Researcher: The target is a DUF1413 domain-containing protein, possibly a single domain of it: MFEELRAIIAQKVNELEVGSRFNIRDLLGEDWPDGQGAARQLGRDFRANLRDFPEVEDEGKDGENLRWYRRT

The starting antibody Fv, numbered sequentially along each chain, is: VH: EVKLVESGGGLVQPGGSRKLSCAASGFTLSFGRLAWVRQAPGKGPEWVAFIKVVLDEKYYADTVTGRFTISRENAKNTLYLEMSSLRSEDTAMYYCARSELGVKGGGNRDYWGQGTSVTVSS VL: DVVMTQTPLSLPVSLGDQASISCRSSQSLDEPGYDTWLHWYLQKPGQSPKLLIYKVSNRASGVPDRFSGSGSGTDFTLKISRVEAEDLGVYFCSQHSKSSFTFGGGTKLEIK

Co-folded model of the target and the binder:
């Protein structure tokens, strides 16, 4: 799942304005997987592979338990 | 430049079958969604089926499930809609559409073809 | 699923008028923290629909700034600050989930 979407994630991150905040579901938009298990695993895999996205900073979870990232 | 051109419409009897084609040009591998959307005269559009391109996941509206099949032929860059057990309610203009709307500033990759008309009448 | 209701069905205007079109959904389209997938399209006579506004308030490429979208929850609005002849046609709202989308029945913007 994550490996199939890696290139599209990199492209979408690159197209963001510097300083923008995002969550991975909205970033992927039309490409977001429908199944809850697949979606959760994709979120975990992106976080586990952040070293491959040097322009992304993990900002942790907000009060709604939603994880945020920032385009640097 | 992205272009989408539908074909294969026409008059068909109730219970009949028809296969629509959508020839795409101006993109090779796309992200987002390829879809069939139909519009009956004087009515709003109604989505029929779509494919999430990267994941190759297919979805159908309840009104067509079991009767319609969406498919794609990458070598021909063509999207298909196979329709069977056609009913008068399926009479509409059928559009194919490409959508990729998740990226701010990355362009609005929401394109529609000109449509092909399907009329189901005895 | 989600029903999209547009009002008015027909909106007669003079060129230069402000126009306002309402779209209401049968259930909230909002999810805290996530984008709201509510879009607006314009369909001119003899043409396919063209995207105007995506995700409530974002103008599509090439769309003039006289078009604006707003709203939340179940209530959404498209405004045109000064109607021009090229703006005439039928406007549709749509909601967009991962496994379905539905469209409003349309609002025809036409000359008085």
């Amino acid at each position: 799942m994550f490996e199939e979407l890696r290139a599209i994630i990199a492209q979408k991150v690159n197209e963001l304005e510097v300083g923008s905040r995002f969550n991975i579901r909205d970033l992927l938009g039309e490409d977001w997987p429908d199944g809850q298990g697949a979606a959760r695993q994709l979120g975990r895999d992106f976080r586990a592979n952040l070293r491959d996205f040097p322009e992304v900073e993990d900002e942790g979870k907000d009060g709604e338990n939603l994880r945020w990232y920032r385009r640097t | 430049e992205v272009k989408l051109v539908e074909s294969g419409g026409g008059l068909v009897q109730p219970g009949g079958s028809r296969k629509l084609s959508c020839a795409a040009s101006g993109f090779t591998l796309s992200f987002g969604r390829l879809a069939w959307v139909r519009q009956a005269p004087g009515k709003g559009p109604e989505w029929v089926a779509f494919i999430k391109v990267v994941l190759d996941e297919k979805y159908y509206a309840d009104t067509v499930t079991g009767r319609f099949t969406i498919s794609r032929e990458n070598a021909k860059n063509t999207l298909y809609l196979e329709m069977s057990s056609l009913r008068s309610e399926d009479t509409a203009m059928y559009y194919c559409a490409r959508s990729e709307l998740g990226v701010k500033g990355g362009g609005n990759r929401d394109y529609w073809g000109q449509g092909t008309s399907v009329t189901v009448s005895s | 699923d989600v029903v999209m209701t547009q009002t008015p069905l027909s909106l007669p205007v003079s060129l230069g008028d402000q126009a306002s079109i309402s779209c209401r959904s049968s259930q909230s389209l909002d999810e805290p923290g996530y984008d709201t997938w509510l879009h607006w399209y314009l369909q001119k006579p003899g043409q396919s629909p063209k995207l105007l506004i995506y995700k409530v308030s974002n103008r599509a490429s090439g769309v003039p700034d006289r078009f604006s979208g707003s709203g939340s929850g179940t209530d959404f609005t498209l405004k045109i600050s000064r109607v021009e002849a090229e703006d005439l046609g039928v406007y549709f709202c749509s909601q967009h989930s991962k496994s379905s989308f539905t469209f409003g029945g349309g609002t025809k913007l036409e000359i008085k």

Modeller: All structures and binding outcomes here are computed predictions, not measurements.

Researcher: Can heavy-chain R33->P with light-chain Y34->S out-bind the starting design?

Modeller: No, it is predicted to fall far short. Heavy-chain R33 forms a salt bridge with target E30, and light-chain Y34 lies against target N23, R25, D26 and L66. The variant has no reliable placement, perhaps from losing both charge and ring.

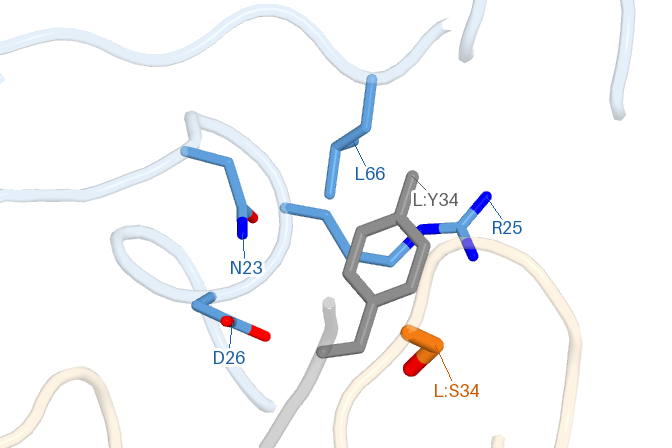
Light-chain Y34->S near target N23, R25, D26 and L66, with the old side chain gray, the new orange and the target blue. Only one of the repeated predictions is pictured each time, with dashes for its possible hydrogen bonds; some don't hold up in repeat predictions, and the text doesn't count them.

Researcher: Does heavy-chain G102->Q with R109->L reduce affinity?

Modeller: Yes, predicted affinity decreases sharply. Heavy-chain G102 has no lasting contact, but R109 pairs with target E15, a salt bridge leucine cannot make. The variant's position is uncertain.

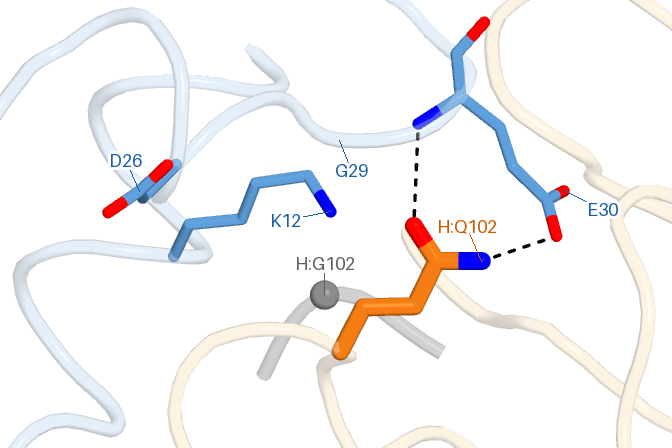
Heavy-chain G102->Q near target K12, D26, G29 and E30.

Researcher: Does heavy-chain R33->N with light-chain Y34->M leave affinity intact?

Modeller: No, computed affinity drops steeply, with no dependable docking. Asparagine lacks the charge for target E30, and methionine, though greasy, lacks tyrosine's flat face. Either could matter.

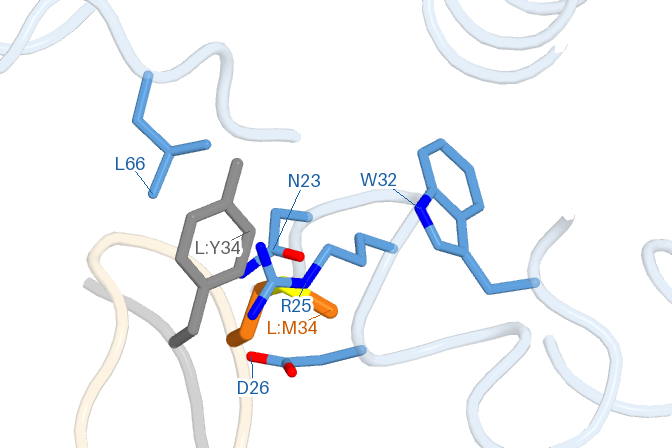
Light-chain Y34->M, overlaid on the earlier pose, near target N23, R25, D26, W32 and L66.

Researcher: Rate light-chain D35->N with S99->K for affinity.

Modeller: Strongly negative, the prediction says. Light-chain D35 rests against target D26 and hydrogen-bonds to it through the backbone, despite their like charges; light-chain S99 only grazes target D34. Both swaps look electrostatically sensible, yet no convincing complex emerges, and the contacts don't say why.

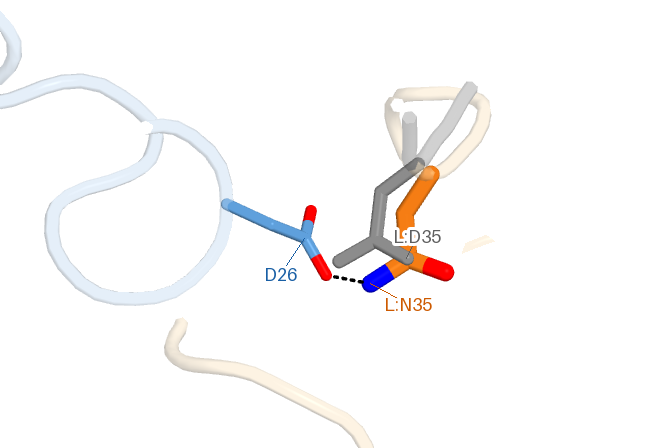
Light-chain D35->N beside target D26.

Researcher: Does light-chain E31->W with W37->P undermine what the running best does well?

Modeller: Yes, it badly undermines predicted binding and leaves the placement unresolved. The swaps remove a salt bridge to target R25 and a ring covering target G29 and E30. Proline may also distort the framework.

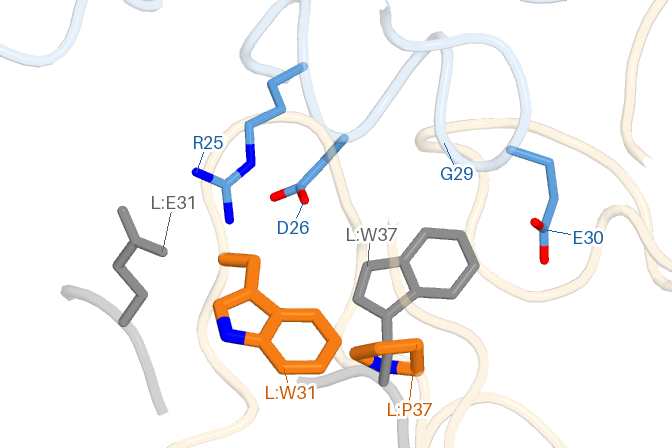
Light-chain W37->P and E31->W, overlaid on the earlier pose, near target R25, D26, G29 and E30.

Researcher: Does heavy-chain Y59->H with light-chain Y34->L raise, lower or preserve binding?

Modeller: It lowers predicted binding, and the docking is unreliable. Heavy-chain Y59 leans on target D34. Serine, methionine and leucine have now all fared poorly at light-chain 34, suggesting its ring matters, though each came with another swap.

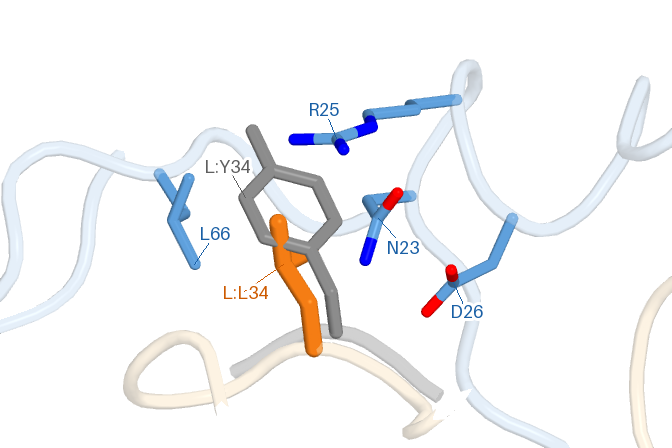
Light-chain Y34->L near target N23, R25, D26 and L66.

Researcher: Can heavy-chain F31->H with E57->Q out-bind the running best?

Modeller: Yes, it is predicted to, and becomes the running best. Histidine keeps phenylalanine's contact with target I8 but loses Q11. Glutamine brushes target P33 and D34, and may relieve repulsion between the old glutamate and D34. At target E30, heavy-chain L101 gains a backbone hydrogen bond while heavy-chain R33 loses its salt bridge. Neither swap can claim the credit alone.

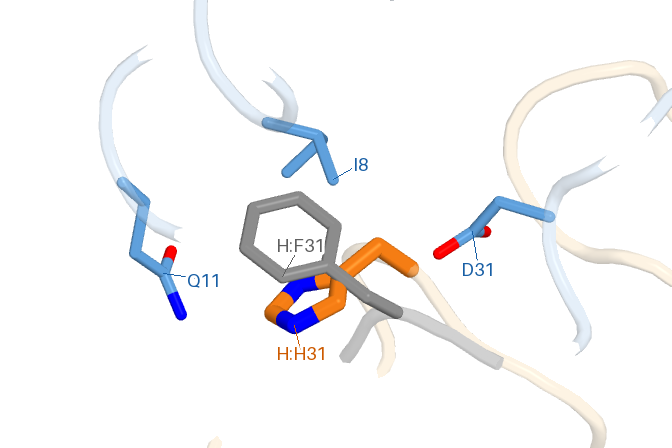
Heavy-chain F31->H near target I8, Q11 and D31.

Researcher: Does heavy-chain S99->D with D110->S reduce affinity?

Modeller: No, modelled affinity seems steady, so the running best stays. Aspartate gives up serine's hydrogen bond to target E30, and heavy-chain 110 has no regular contact either way. A new backbone hydrogen bond between heavy-chain G105 and target E17 may compensate.

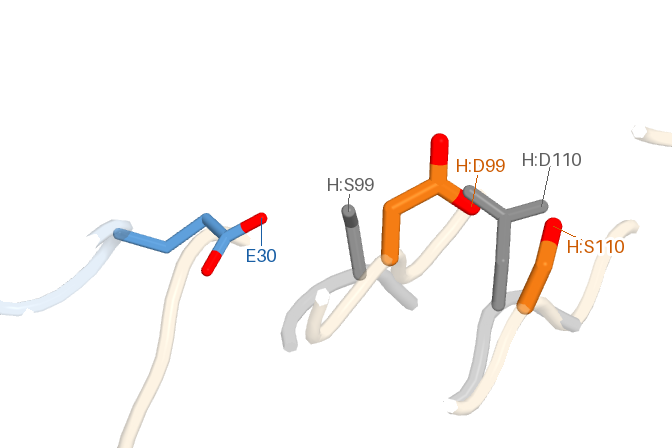
Heavy-chain S99->D and D110->S, shown with target E30.

Researcher: Does heavy-chain R33->H with light-chain E31->R leave affinity intact?

Modeller: No, predicted affinity plunges, with no trustworthy placement. Histidine shortens the side chain resting on target E30, while the new arginine replaces the salt-bridge partner of target R25 with a probably repulsive charge.

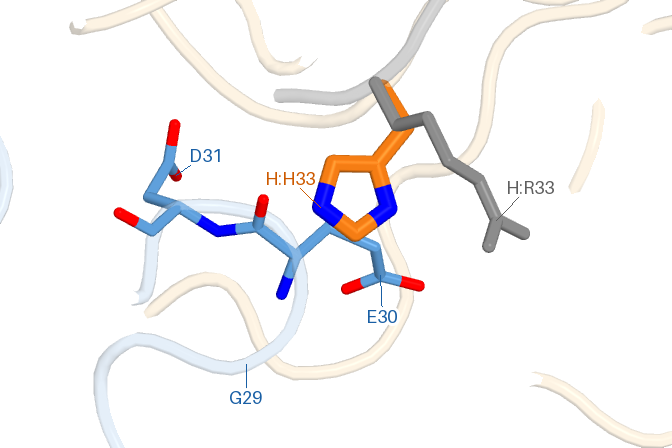
Heavy-chain R33->H, overlaid on the earlier pose, near target G29, E30 and D31.

Researcher: Rate heavy-chain L101->T with light-chain D35->Y for affinity.

Modeller: Negative, most likely, going by the prediction. Threonine touches target G29 and E30 and hydrogen-bonds with K12 and E30; tyrosine keeps the contacts with target D26 without the like charge. Target E30 regains bonds to heavy-chain R33 and light-chain H96 but loses light-chain W37. That lost cover may matter, though the contacts offer no clear explanation.

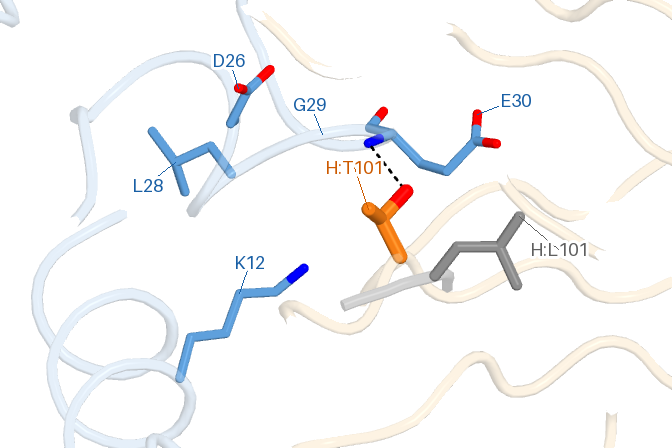
Heavy-chain L101->T near target K12, D26, L28, G29 and E30.

Researcher: Does light-chain P32->G with K98->Y undermine the running best?

Modeller: No, it keeps pace in predicted binding, and neither swap is kept. Lysine only skims target D34, whereas tyrosine settles against target R25 and W32. Glycine loosens proline's contact with target E64, and light-chain G33 moves its backbone hydrogen bond from target N23 to E64. Gains and losses may cancel.

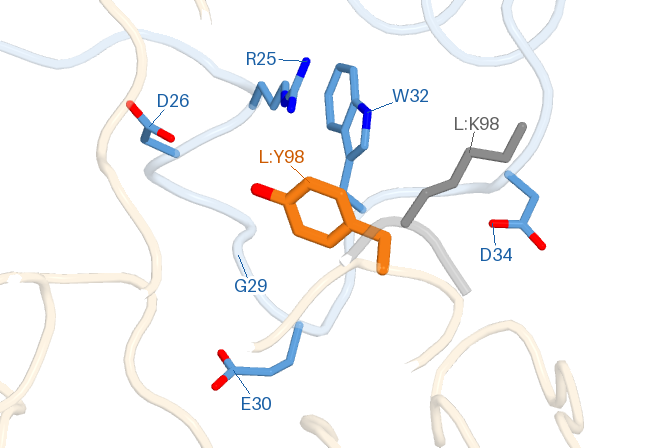
Light-chain K98->Y near target R25, D26, G29, E30, W32 and D34.

Researcher: Does light-chain P32->G with H96->S raise, lower or preserve binding?

Modeller: It raises predicted binding, and both swaps join the running best. Glycine only grazes target E64 and L66. Light-chain H96 has no persistent contact by this stage, nor does serine. Heavy-chain G105 gains a backbone bond to target E17, while heavy-chain V103 leaves target L16 and light-chain G33 loses target N23. The same glycine featured in a tie, so its partner seems to matter, perhaps by letting the loops resettle.

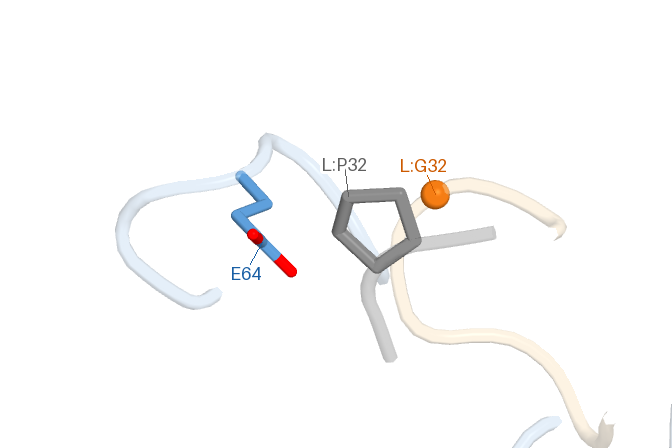
Light-chain P32->G beside target E64.

Researcher: Can heavy-chain G32->L with V103->I out-bind the running best?

Modeller: No, it falls far short in the prediction. Leucine touches target I8 and D31 but loses glycine's backbone bond to D31, and heavy-chain H31 comes off target I8. Isoleucine shifts from valine's partners, target D26 and L27, to E15 and L16. Target E30 gains bonds to heavy-chain R33 and light-chain S96 but loses heavy-chain S99. The added bulk plausibly displaces the loops.

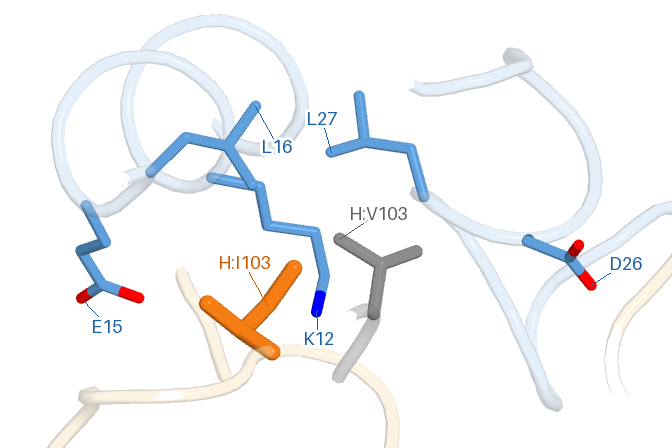
Heavy-chain V103->I near target K12, E15, L16, D26 and L27.

Researcher: Does heavy-chain L55->E with light-chain D35->K reduce affinity?

Modeller: Yes, expected affinity decreases greatly, with no credible docking. Leucine sits against target M1 and P33, a nonpolar patch that probably suits glutamate poorly. Lysine might attract target D26, but no replacement for light-chain D35 has appeared in an improved variant.

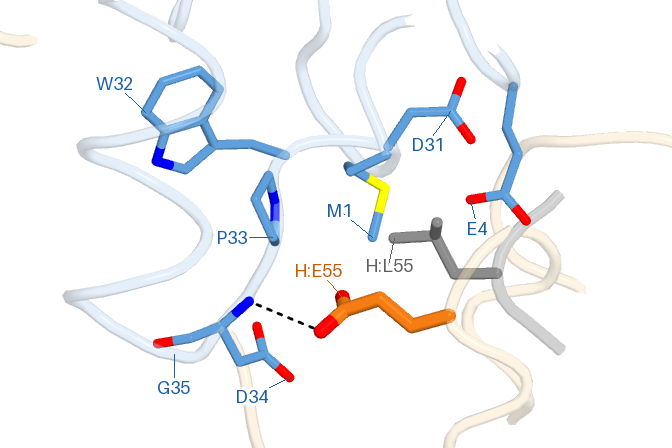
Heavy-chain L55->E near target M1, E4, D31, W32, P33, D34 and G35.

Researcher: Does heavy-chain R33->G with S99->Q leave affinity intact?

Modeller: No, predicted affinity drops. Arginine's packing and serine's hydrogen bond at target E30 both dwindle to glancing contacts. Heavy-chain F50 now meets that glutamate, apparently without making up the loss.

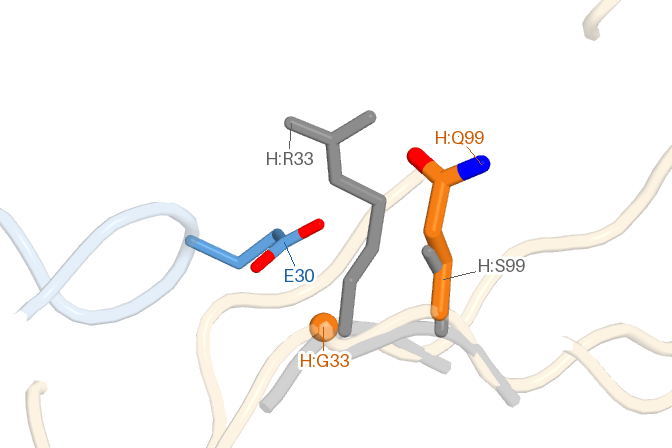
Heavy-chain S99->Q and R33->G beside target E30.

Researcher: Which design comes out best overall?

Modeller: The one carrying heavy-chain F31->H and E57->Q with light-chain P32->G and H96->S. It is predicted to bind far better than the start, with moderate confidence in its interface: VH: EVKLVESGGGLVQPGGSRKLSCAASGFTLSHGRLAWVRQAPGKGPEWVAFIKVVLDQKYYADTVTGRFTISRENAKNTLYLEMSSLRSEDTAMYYCARSELGVKGGGNRDYWGQGTSVTVSS VL: DVVMTQTPLSLPVSLGDQASISCRSSQSLDEGGYDTWLHWYLQKPGQSPKLLIYKVSNRASGVPDRFSGSGSGTDFTLKISRVEAEDLGVYFCSQSSKSSFTFGGGTKLEIK

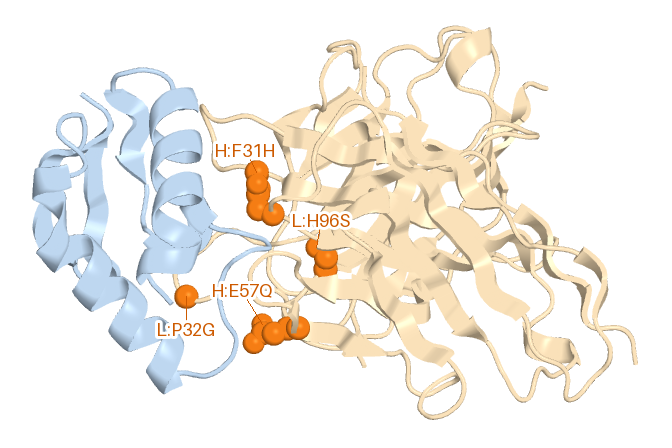
The final complex, target pale blue and binder pale orange, with side chains that differ from the start as orange spheres.

Researcher: What does this target want from a binder?

Modeller: The predictions favor surrounding target E30 with long heavy-chain R33, hydrogen-bonding heavy-chain S99, the heavy-chain L101 backbone and aromatic light-chain W37. They favor complementary charges: heavy-chain K52, E100 and R109 for target D34, K12 and E15, and light-chain E31 for target R25.

Light-chain Y34 supplies a ring across target N23, R25, D26 and L66, and heavy-chain Y59 meets target D34. Nonpolar heavy-chain V54 and L55 cover target M1, E4, L5, I8 and P33, with heavy-chain H31 also on I8. Heavy-chain 32 and 103 seem best kept small, and heavy-chain 57 may prefer no charge.

Swaps always came in pairs, so individual preferences remain inferences. Still, the predictions argue against breaking those charge pairs, shortening heavy-chain R33, removing the light-chain rings, charging heavy-chain 55, or replacing light-chain D35 merely because it faces another acid.